# Mutating a minibinder against a PIN ribonuclease

The starting design was a helical minibinder of 82 residues, set against a PIN ribonuclease toxin from Actinomycetes. Nothing was measured: every structure and outcome here is a computational prediction.

Target sequence: MLLDTHVLLWSLNGARKVSQRLIGVVNSERPVFFSAVSIVEIAIKSQRGTLPDMGDLVPHLQLAGFVELTLDSASAQEMSRFGGLARHDPFDRMLVGQAAAHKLNFETADHTLLSLGMPFIYDATQ

Starting binder: MINKILIKLLIGKAKQEDNEEIAEVLAEGKEEILDVAEKDPSKETIQKKIDEIIEENLGSSKVKEERKILYDPLVFIFSFVN

Here is the predicted structure of the unmutated complex.
Amino acid sequence: MLLDTHVLLWSLNGARKVSQRLIGVVNSERPVFFSAVSIVEIAIKSQRGTLPDMGDLVPHLQLAGFVELTLDSASAQEMSRFGGLARHDPFDRMLVGQAAAHKLNFETADHTLLSLGMPFIYDATQ
Amino acid sequence: MINKILIKLLIGKAKQEDNEEIAEVLAEGKEEILDVAEKDPSKETIQKKIDEIIEENLGSSKVKEERKILYDPLVFIFSFVN
């Protein structure tokens, strides 16, 4: 599964209650992915002061068993399949494209993404 | 809520430092650590529980070593709780 940026951070700190279903998957033996796109988003928002400085985030994620997913051109092209997201946050658009291209389940709390009705997009709060 | 991610991070750090003894004890004691973290998710309380488990299984001399190894990952995790 691929976690969106907020779900990734919630999984680390417990600041918001994620569902018991998601907790069970994160605690399983199955690989849980994080995106380089999420690292970019966090870096930008930290520089703007809307997120705290995360320090050594990537090394700690890797020690915790998370798997990095890089952004490639196939993933970027998959974004075009979701024309209804043209005005949506570009980070979320890239994440959806990555999940689609890699055939990963995508965990989010974003109502717009969930409203697409796509079978691979899951509500992280349920 | 602090969950198995904390334990995986701590075990991973011990292995990175080539300390399989500490890594094994943390893996065996993970449920005890998680039970304490559920009730009181503070760095001090979790560190105290880890110290107890390490002392019981590996002796007092290893507690100083585990504190050195686990300092950075514990600070990292608790930087998000605040």

The binder leaned mainly on helix 1. Its Lys4 and Lys8 met the target around Asn27, Ile5 reached Phe66, and Leu9, Lys13 and Gln16 lined up along the target helix bearing Leu63. Near the binder's other end, Phe76 rested on target His60, and Phe80 on Leu12, Asn13 and Met54.

Each variant was compared with its parent, the best design up to that point, and its mutations were kept only if it did better. Mutated residues are always the binder's, and the partners they touch are the target's.

## Ile5Val and Lys13Arg

Both mutations were conservative changes in helix 1, where Ile5 touched Ser11, Val26 and Phe66, and Lys13 lay against Leu63. With this pair, the binder was predicted to bind about as well as before, so the parent stayed. Val5 kept only Phe66 and Arg13 grazed Leu63, losses perhaps offset by a new contact between binder Met1 and Ile23.

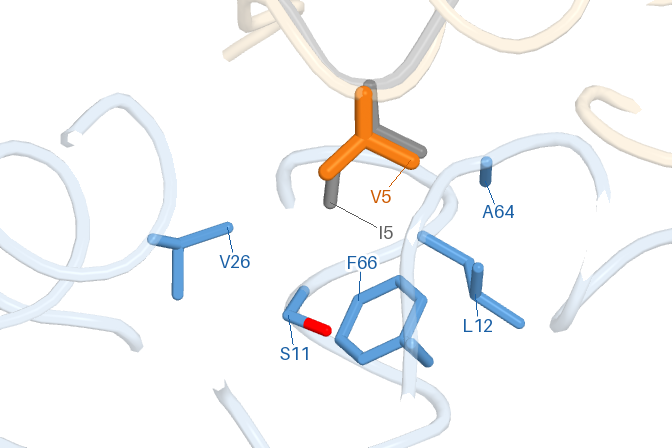
Ile5Val, with the old side chain in gray, the new one in orange, and target residues including Ser11, Val26 and Phe66 in blue. Each close-up shows one of several predicted models, with close polar atoms joined by dashes; the description keeps to bonds found in a majority of the models.

## Lys4Glu and Lys8Ser

In helix 1, Lys4 contacted Asn27, while Lys8 touched Ala64 and hydrogen-bonded to the backbone of Val26 and Ser28. The calculations indicated that replacing both disfavored complex formation. No reliable binding arrangement emerged. Serine was probably too short to make lysine's bonds, though the charge reversal at position 4 may also have mattered.

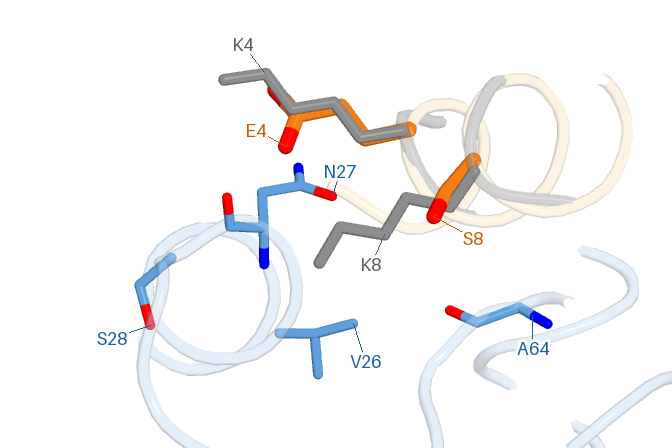
Lys4Glu and Lys8Ser, laid onto the parent's pose near target Val26, Asn27, Ser28 and Ala64.

## Met1Gln and Lys4Met

Met1, in the opening loop, shared a backbone hydrogen bond with Gly14, and Lys4 sat against Asn27. Relative to the parent, these mutations made a better predicted binder, and both were carried forward. Gln1 lay along Gly14, Arg16 and Lys17, while Met4 nestled among Ser11, Val18, Leu22, Ile23 and Val26. That largely nonpolar patch plausibly suited methionine better than a charged lysine, but neither mutation was tested alone.

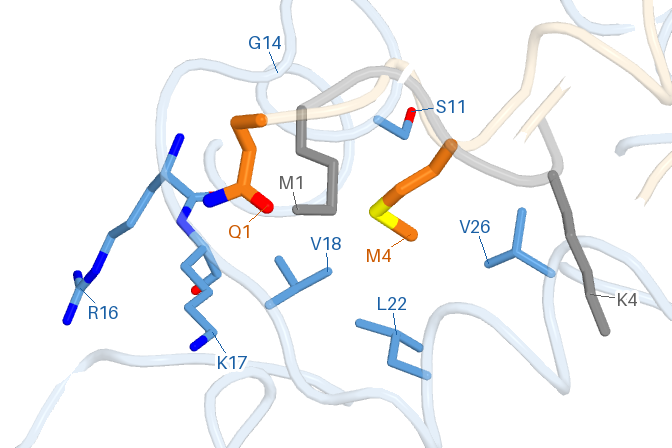
Met1Gln and Lys4Met, with the old binder laid onto the new pose, near target Gly14, Arg16, Val18 and Leu22.

## Lys8Arg and Phe76Lys

Lys8 still bonded to the backbone of Val26 and Ser28, and Phe76, in helix 4, covered Leu57 and His60. With both replaced, the binder was expected to bind far worse. It could not be placed with confidence, so no contacts showed which mutation was responsible.

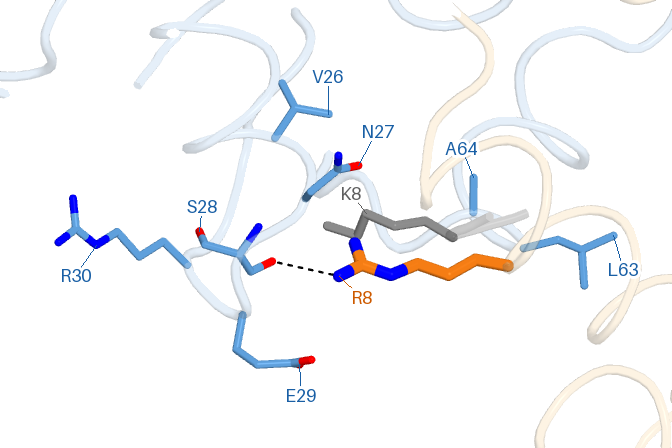
Lys8Arg near target Val26, Asn27, Ser28 and Ala64.

## Phe76Lys

This variant changed only the aromatic residue lying on Leu57 and His60. The calculations indicated that Phe76Lys strongly disfavored complex formation, again leaving no dependable pose. It was therefore damaging without Lys8Arg, possibly because lysine gave up the ring's packing and found no compensating partner.

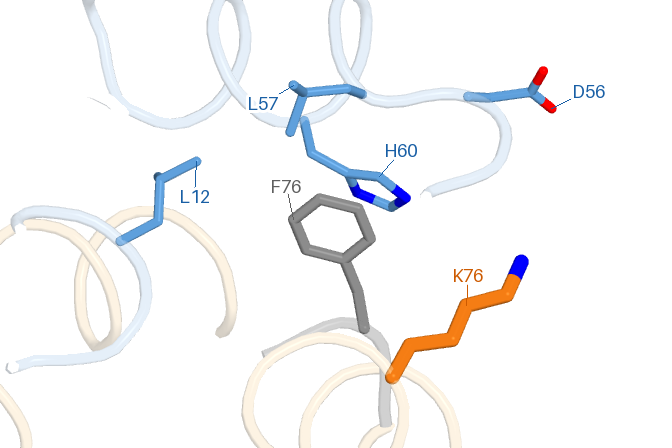
Phe76Lys near target Leu12, Asp56, Leu57 and His60.

## Ile2Val and Asp72His

Ile2, in the opening loop, only brushed Gly14, and Asp72, in helix 4, scarcely reached His60. Compared with the parent, the variant was a poorer predicted binder. Its placement was uncertain, and such faint original contacts did not explain the loss.

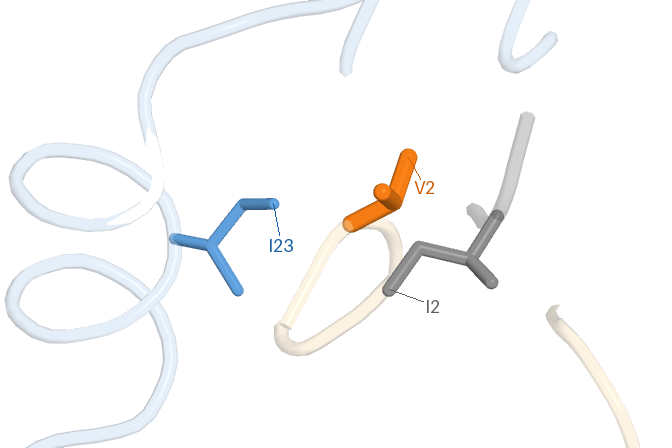
Ile2Val, laid onto the parent's pose near target Ile23.

## Ile5Arg and Phe76Arg

Two hydrophobic residues became arginines: Ile5, which in this parent touched Leu12, Ala64 and Phe66, and Phe76, on Leu57 and His60. The binder ended up with far better predicted binding, and this variant became the parent.

The pose shifted. Arg5 lay against Val26, Ala64 and Phe66 and hydrogen-bonded to the backbone of Val26, Ala64 and Gly65. Arg76 ran along Asp53, Met54 and Gly55, forming a salt bridge with Asp53 and a hydrogen bond to its backbone. Binder Pro73 gained His60, while binder Lys8 lost its hydrogen bonds.

Arginine can pack with its stem and donate hydrogen bonds in several directions from its tip, which probably suited these sites. That broader tip, or the accompanying change at position 5, may explain why position 76 accepted arginine after rejecting lysine.

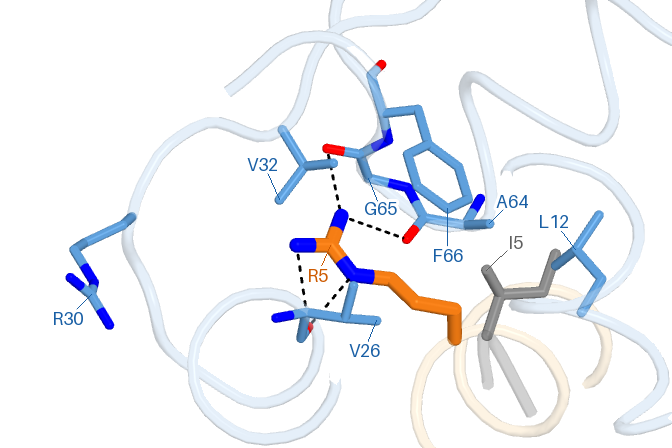
Ile5Arg among target Val26, Ala64, Gly65 and Phe66.

## Lys30Gly

Lys30 sat in helix 2 and made no lasting contact with the target. The calculations indicated that glycine here strongly disfavored complex formation, and they gave no trustworthy pose. Contacts could not account for this. Glycine tends to destabilize helices, so the binder's own fold may have suffered.

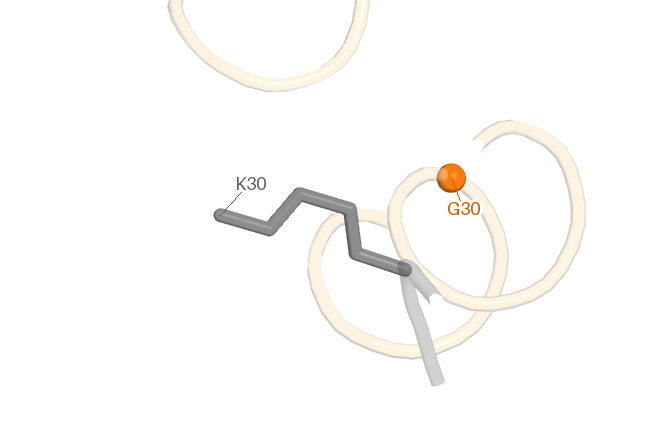
Lys30Gly, laid onto the parent's pose, with no target residue close enough to draw.

## Ile2Tyr

Ile2 now only grazed Asn27. Relative to the parent, Ile2Tyr made a better predicted binder, and it was kept. The tyrosine spread across Gly14, Ala15, Arg16, Val18, Gln20 and Ile23 and hydrogen-bonded to the backbone of Val18 and Gln20. A broad ring with a polar tip seemed well matched to this loop and the adjoining helix. Binder Asn3 and Glu38 also gained hydrogen bonds, to Asn13 and Arg16 respectively.

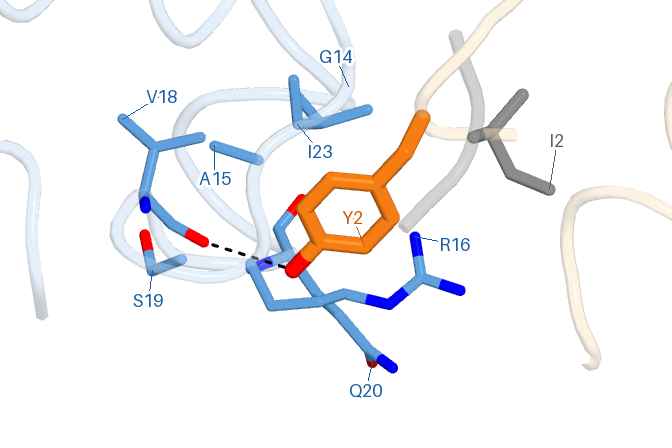
Ile2Tyr beside target Gly14, Arg16, Val18, Gln20 and Ile23.

## Phe80Val

Phe80, in the binder's closing loop, by now sat among His6, Leu9, Trp10 and Leu51, its backbone bonded to Asn13. With valine there, the binder was predicted to bind far worse. Val80 kept the bond and touched target Leu9, Pro52 and Met54, but lost His6, Trp10 and Leu51. It was probably too small to fill the site.

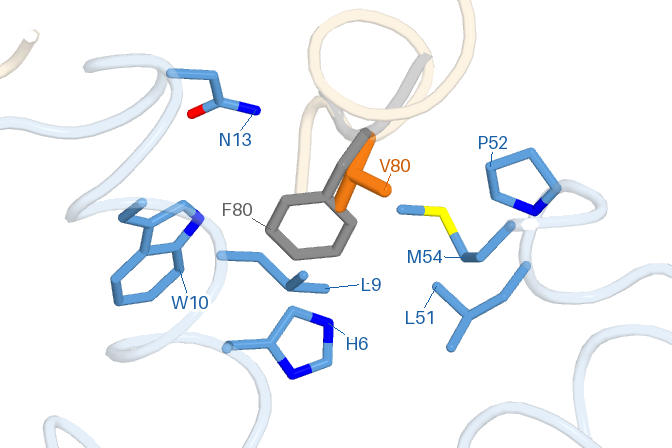
Phe80Val among target His6, Leu9, Trp10, Leu51 and Met54.

## Lys8Leu

Lys8, in helix 1, retained only its packing against Ala64. The calculations indicated that Lys8Leu strongly disfavored complex formation. Leu8 hardly reached Leu63 and Ala64, and binder Tyr2 traded Gly14 and Arg16 for Leu12 and Asn13. The cost may have come from this wider rearrangement, since the local loss was small.

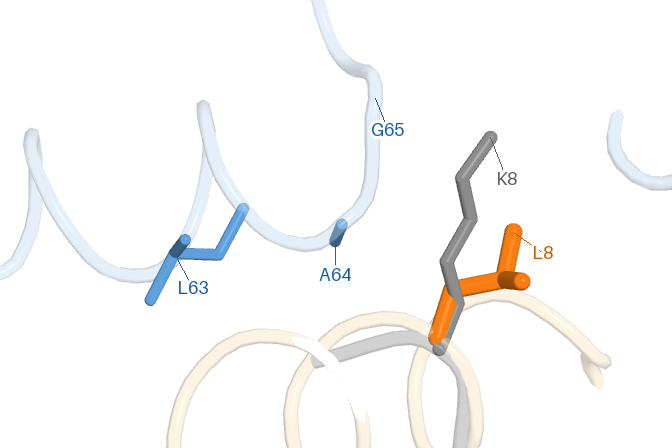
Lys8Leu beside target Leu63, Ala64 and Gly65.

## Asn3Ser and Phe80Trp

Asn3, in the opening loop, bonded to the backbone of Asn13, and Phe80 occupied the site by Trp10. Against the parent, this variant was a far poorer predicted binder. Ser3 bonded to the backbone of Ser11 instead, Trp80 lost Trp10, and binder Tyr2 left Arg16. Either the shorter residue or the bulkier ring could have disturbed the fit.

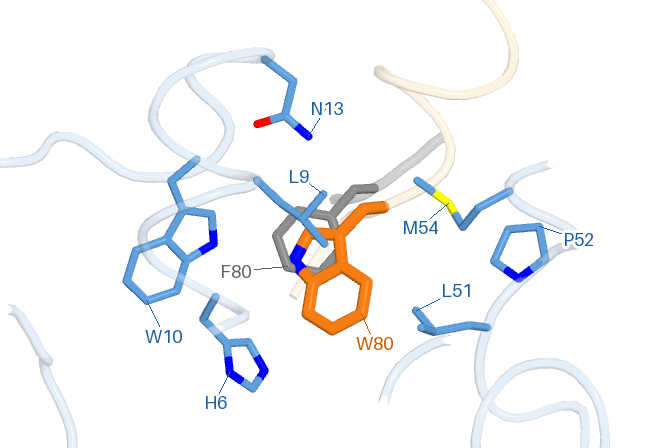
Phe80Trp among target His6, Leu9, Trp10 and Leu51.

## Tyr2Asp

Tyr2 covered much of the stretch from Gly14 to Ile23. With aspartate in its place, the binder was expected to bind far worse, and no convincing pose remained. A short, charged side chain could presumably supply neither the ring's surface nor the hydroxyl's ability to donate a hydrogen bond.

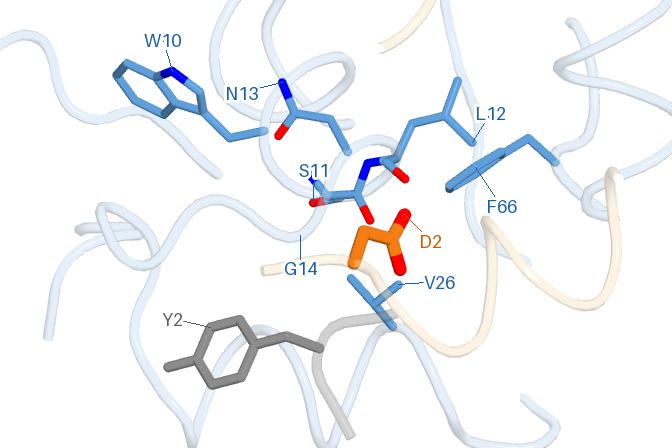
Tyr2Asp, laid onto the parent's pose, with target Ser11, Leu12, Asn13 and Gly14.

## Met4Asn and Glu38Lys

Met4 now touched only Asn27, while Glu38, in helix 2, held Arg16 through a salt bridge and a backbone hydrogen bond. The calculations indicated that this pair strongly disfavored complex formation. Asn4 still touched Asn27, but Lys38 found no steady partner. Placing a positive charge near Arg16 was a likely cause, although Met4Asn could have contributed.

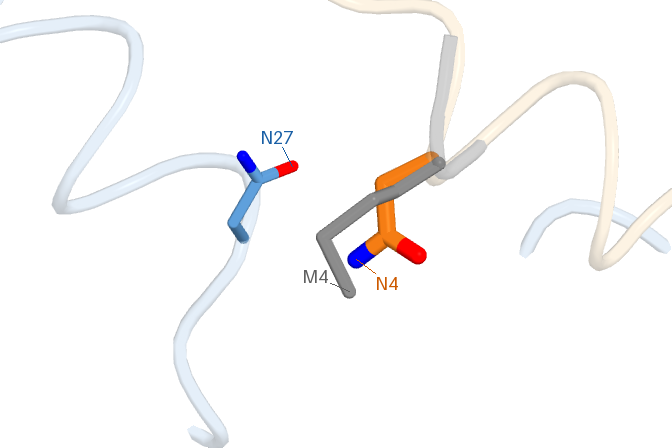
Met4Asn beside target Asn27.

## Leu6Trp and Glu38Gln

Leu6, in helix 1, just brushed Leu12, and Glu38 paired with Arg16. Relative to the parent, these mutations made a much poorer predicted binder. The pose shifted, Trp6 still only skimmed Leu12, and Gln38 let go of Arg16. Losing that partner with both lysine and glutamine suggested that the negative charge mattered, though neither variant isolated it.

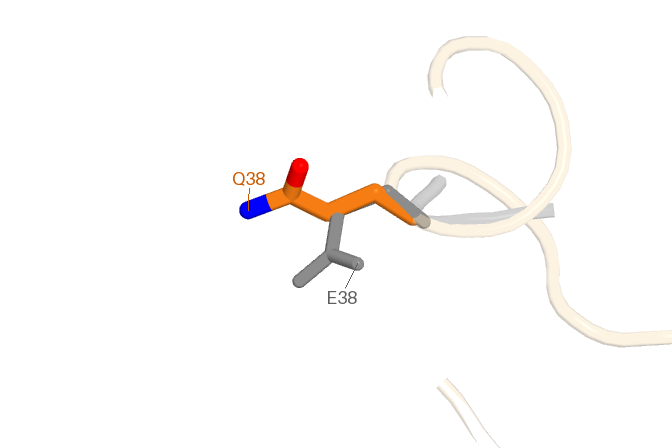
Glu38Gln, with the old binder laid onto the new pose and no target residue close enough to draw.

## Gln1His and Asn82Leu

At the binder's two ends, Gln1 bonded through its backbone to Asn27, and Asn82 lightly touched Lys17. With both changed, the binder ended up binding worse in the prediction. His1 kept the bond and the backbone of Leu82 gained one to Trp10. Binder Tyr2, however, lost Gly14, Arg16 and its bond to Gln20, which may have outweighed the gain.

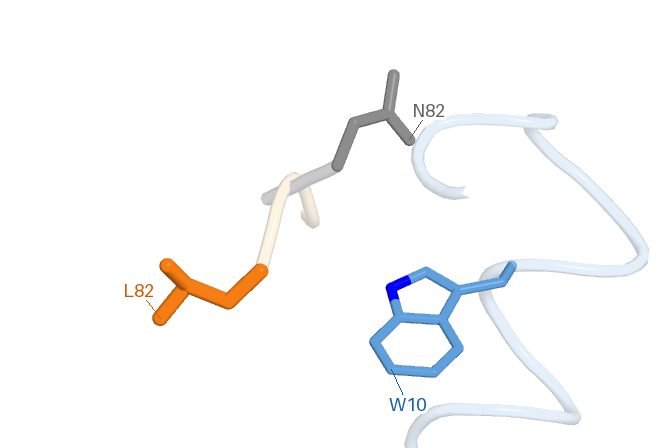
Asn82Leu near target Trp10, with the old binder laid onto the new pose.

## Arg76Phe

This mutation restored the starting residue where Arg76 engaged Asp53, Met54 and Gly55. The calculations indicated that it strongly disfavored complex formation. Phe76 found plenty of packing, against Leu12, Met54, Leu57, His60 and Leu61, but could not bond to Asp53. As a single change, it showed that arginine mattered in this parent, probably through that polar pairing.

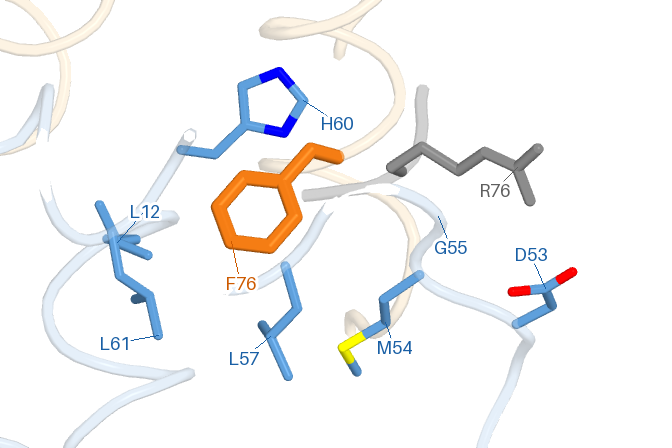
Arg76Phe among target Asp53, Met54, Leu57 and His60.

## Arg5Ala and Pro73Ala

Arg5 bonded to the backbone of Val26, Ala64 and Gly65, and Pro73, in helix 4, rested on His60. Compared with the parent, the double alanine variant was a far poorer predicted binder, with no well-defined placement. Removing arginine's hydrogen bonds was a plausible cause, but its effect could not be separated from that of losing the proline.

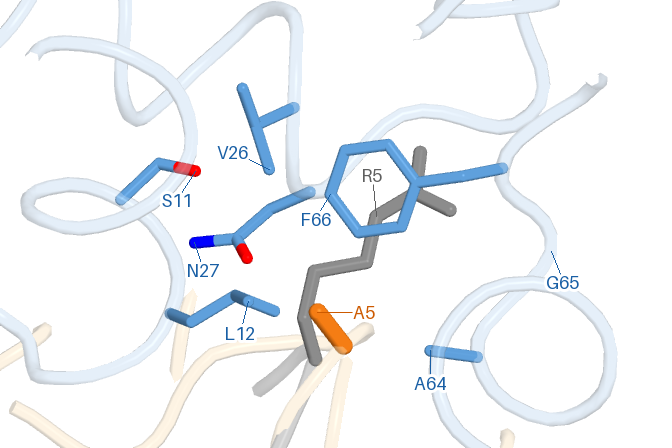
Arg5Ala near target Val26, Ala64, Gly65 and Phe66.

## Leu9Val and Phe80Leu

Binder Leu9, in helix 1, lay against His60, Leu63 and Ala64, and Phe80 sat by His6 and Trp10. With both made smaller, the binder was predicted to bind far worse and could not be positioned reliably. Both replacements were still hydrophobic, so size and shape probably mattered at one or both sites.

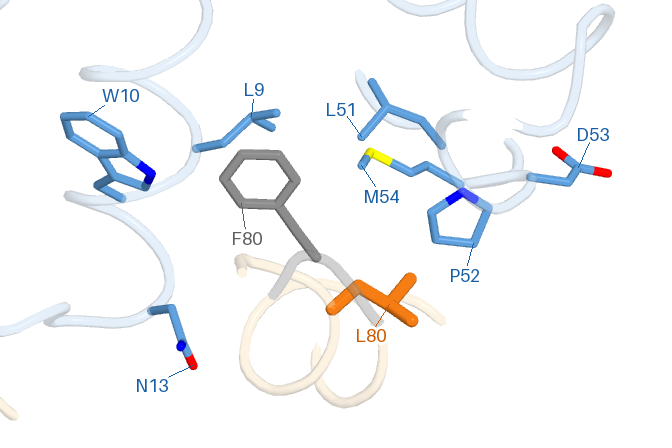
Phe80Leu near target Leu9, Trp10, Leu51 and Met54.

## What this target wants from a binder

The best design came from the Ile2Tyr variant and carried Met1Gln, Ile2Tyr, Lys4Met, Ile5Arg and Phe76Arg. It was predicted to bind far better than the start, with a confidently modelled interface.

Final binder: QYNMRLIKLLIGKAKQEDNEEIAEVLAEGKEEILDVAEKDPSKETIQKKIDEIIEENLGSSKVKEERKILYDPLVRIFSFVN

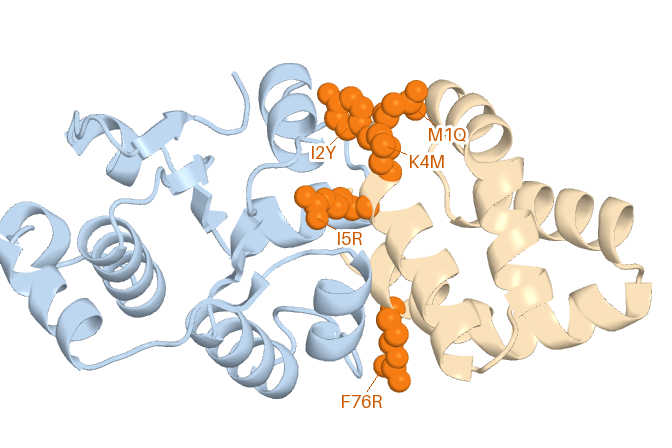
The final complex, with the target in pale blue, the binder in pale orange, and side chains that differ from the start as orange spheres.

The predictions favored an interface carried by binder positions 2, 5, 76 and 80. Tyrosine suited position 2, combining packing with hydrogen bonds to the target's backbone at Val18 and Gln20. Arginine at position 5 reached the backbone of Val26, Ala64 and Gly65, though it was never tested alone, and arginine at position 76 paired with Asp53. Position 80 favored phenylalanine against His6, Leu9, Trp10 and Leu51: valine fared far worse, as did leucine and tryptophan alongside other mutations.

In supporting roles, the predictions favored keeping binder Lys8 and, on the weaker evidence of paired mutations, a leucine at position 9 against target Leu63 and a glutamate at position 38 facing target Arg16. They argued against shrinking the aromatic anchors, putting aspartate at position 2 or glycine at position 30, and trading Lys8 or Arg76 for the hydrophobic residues tried there.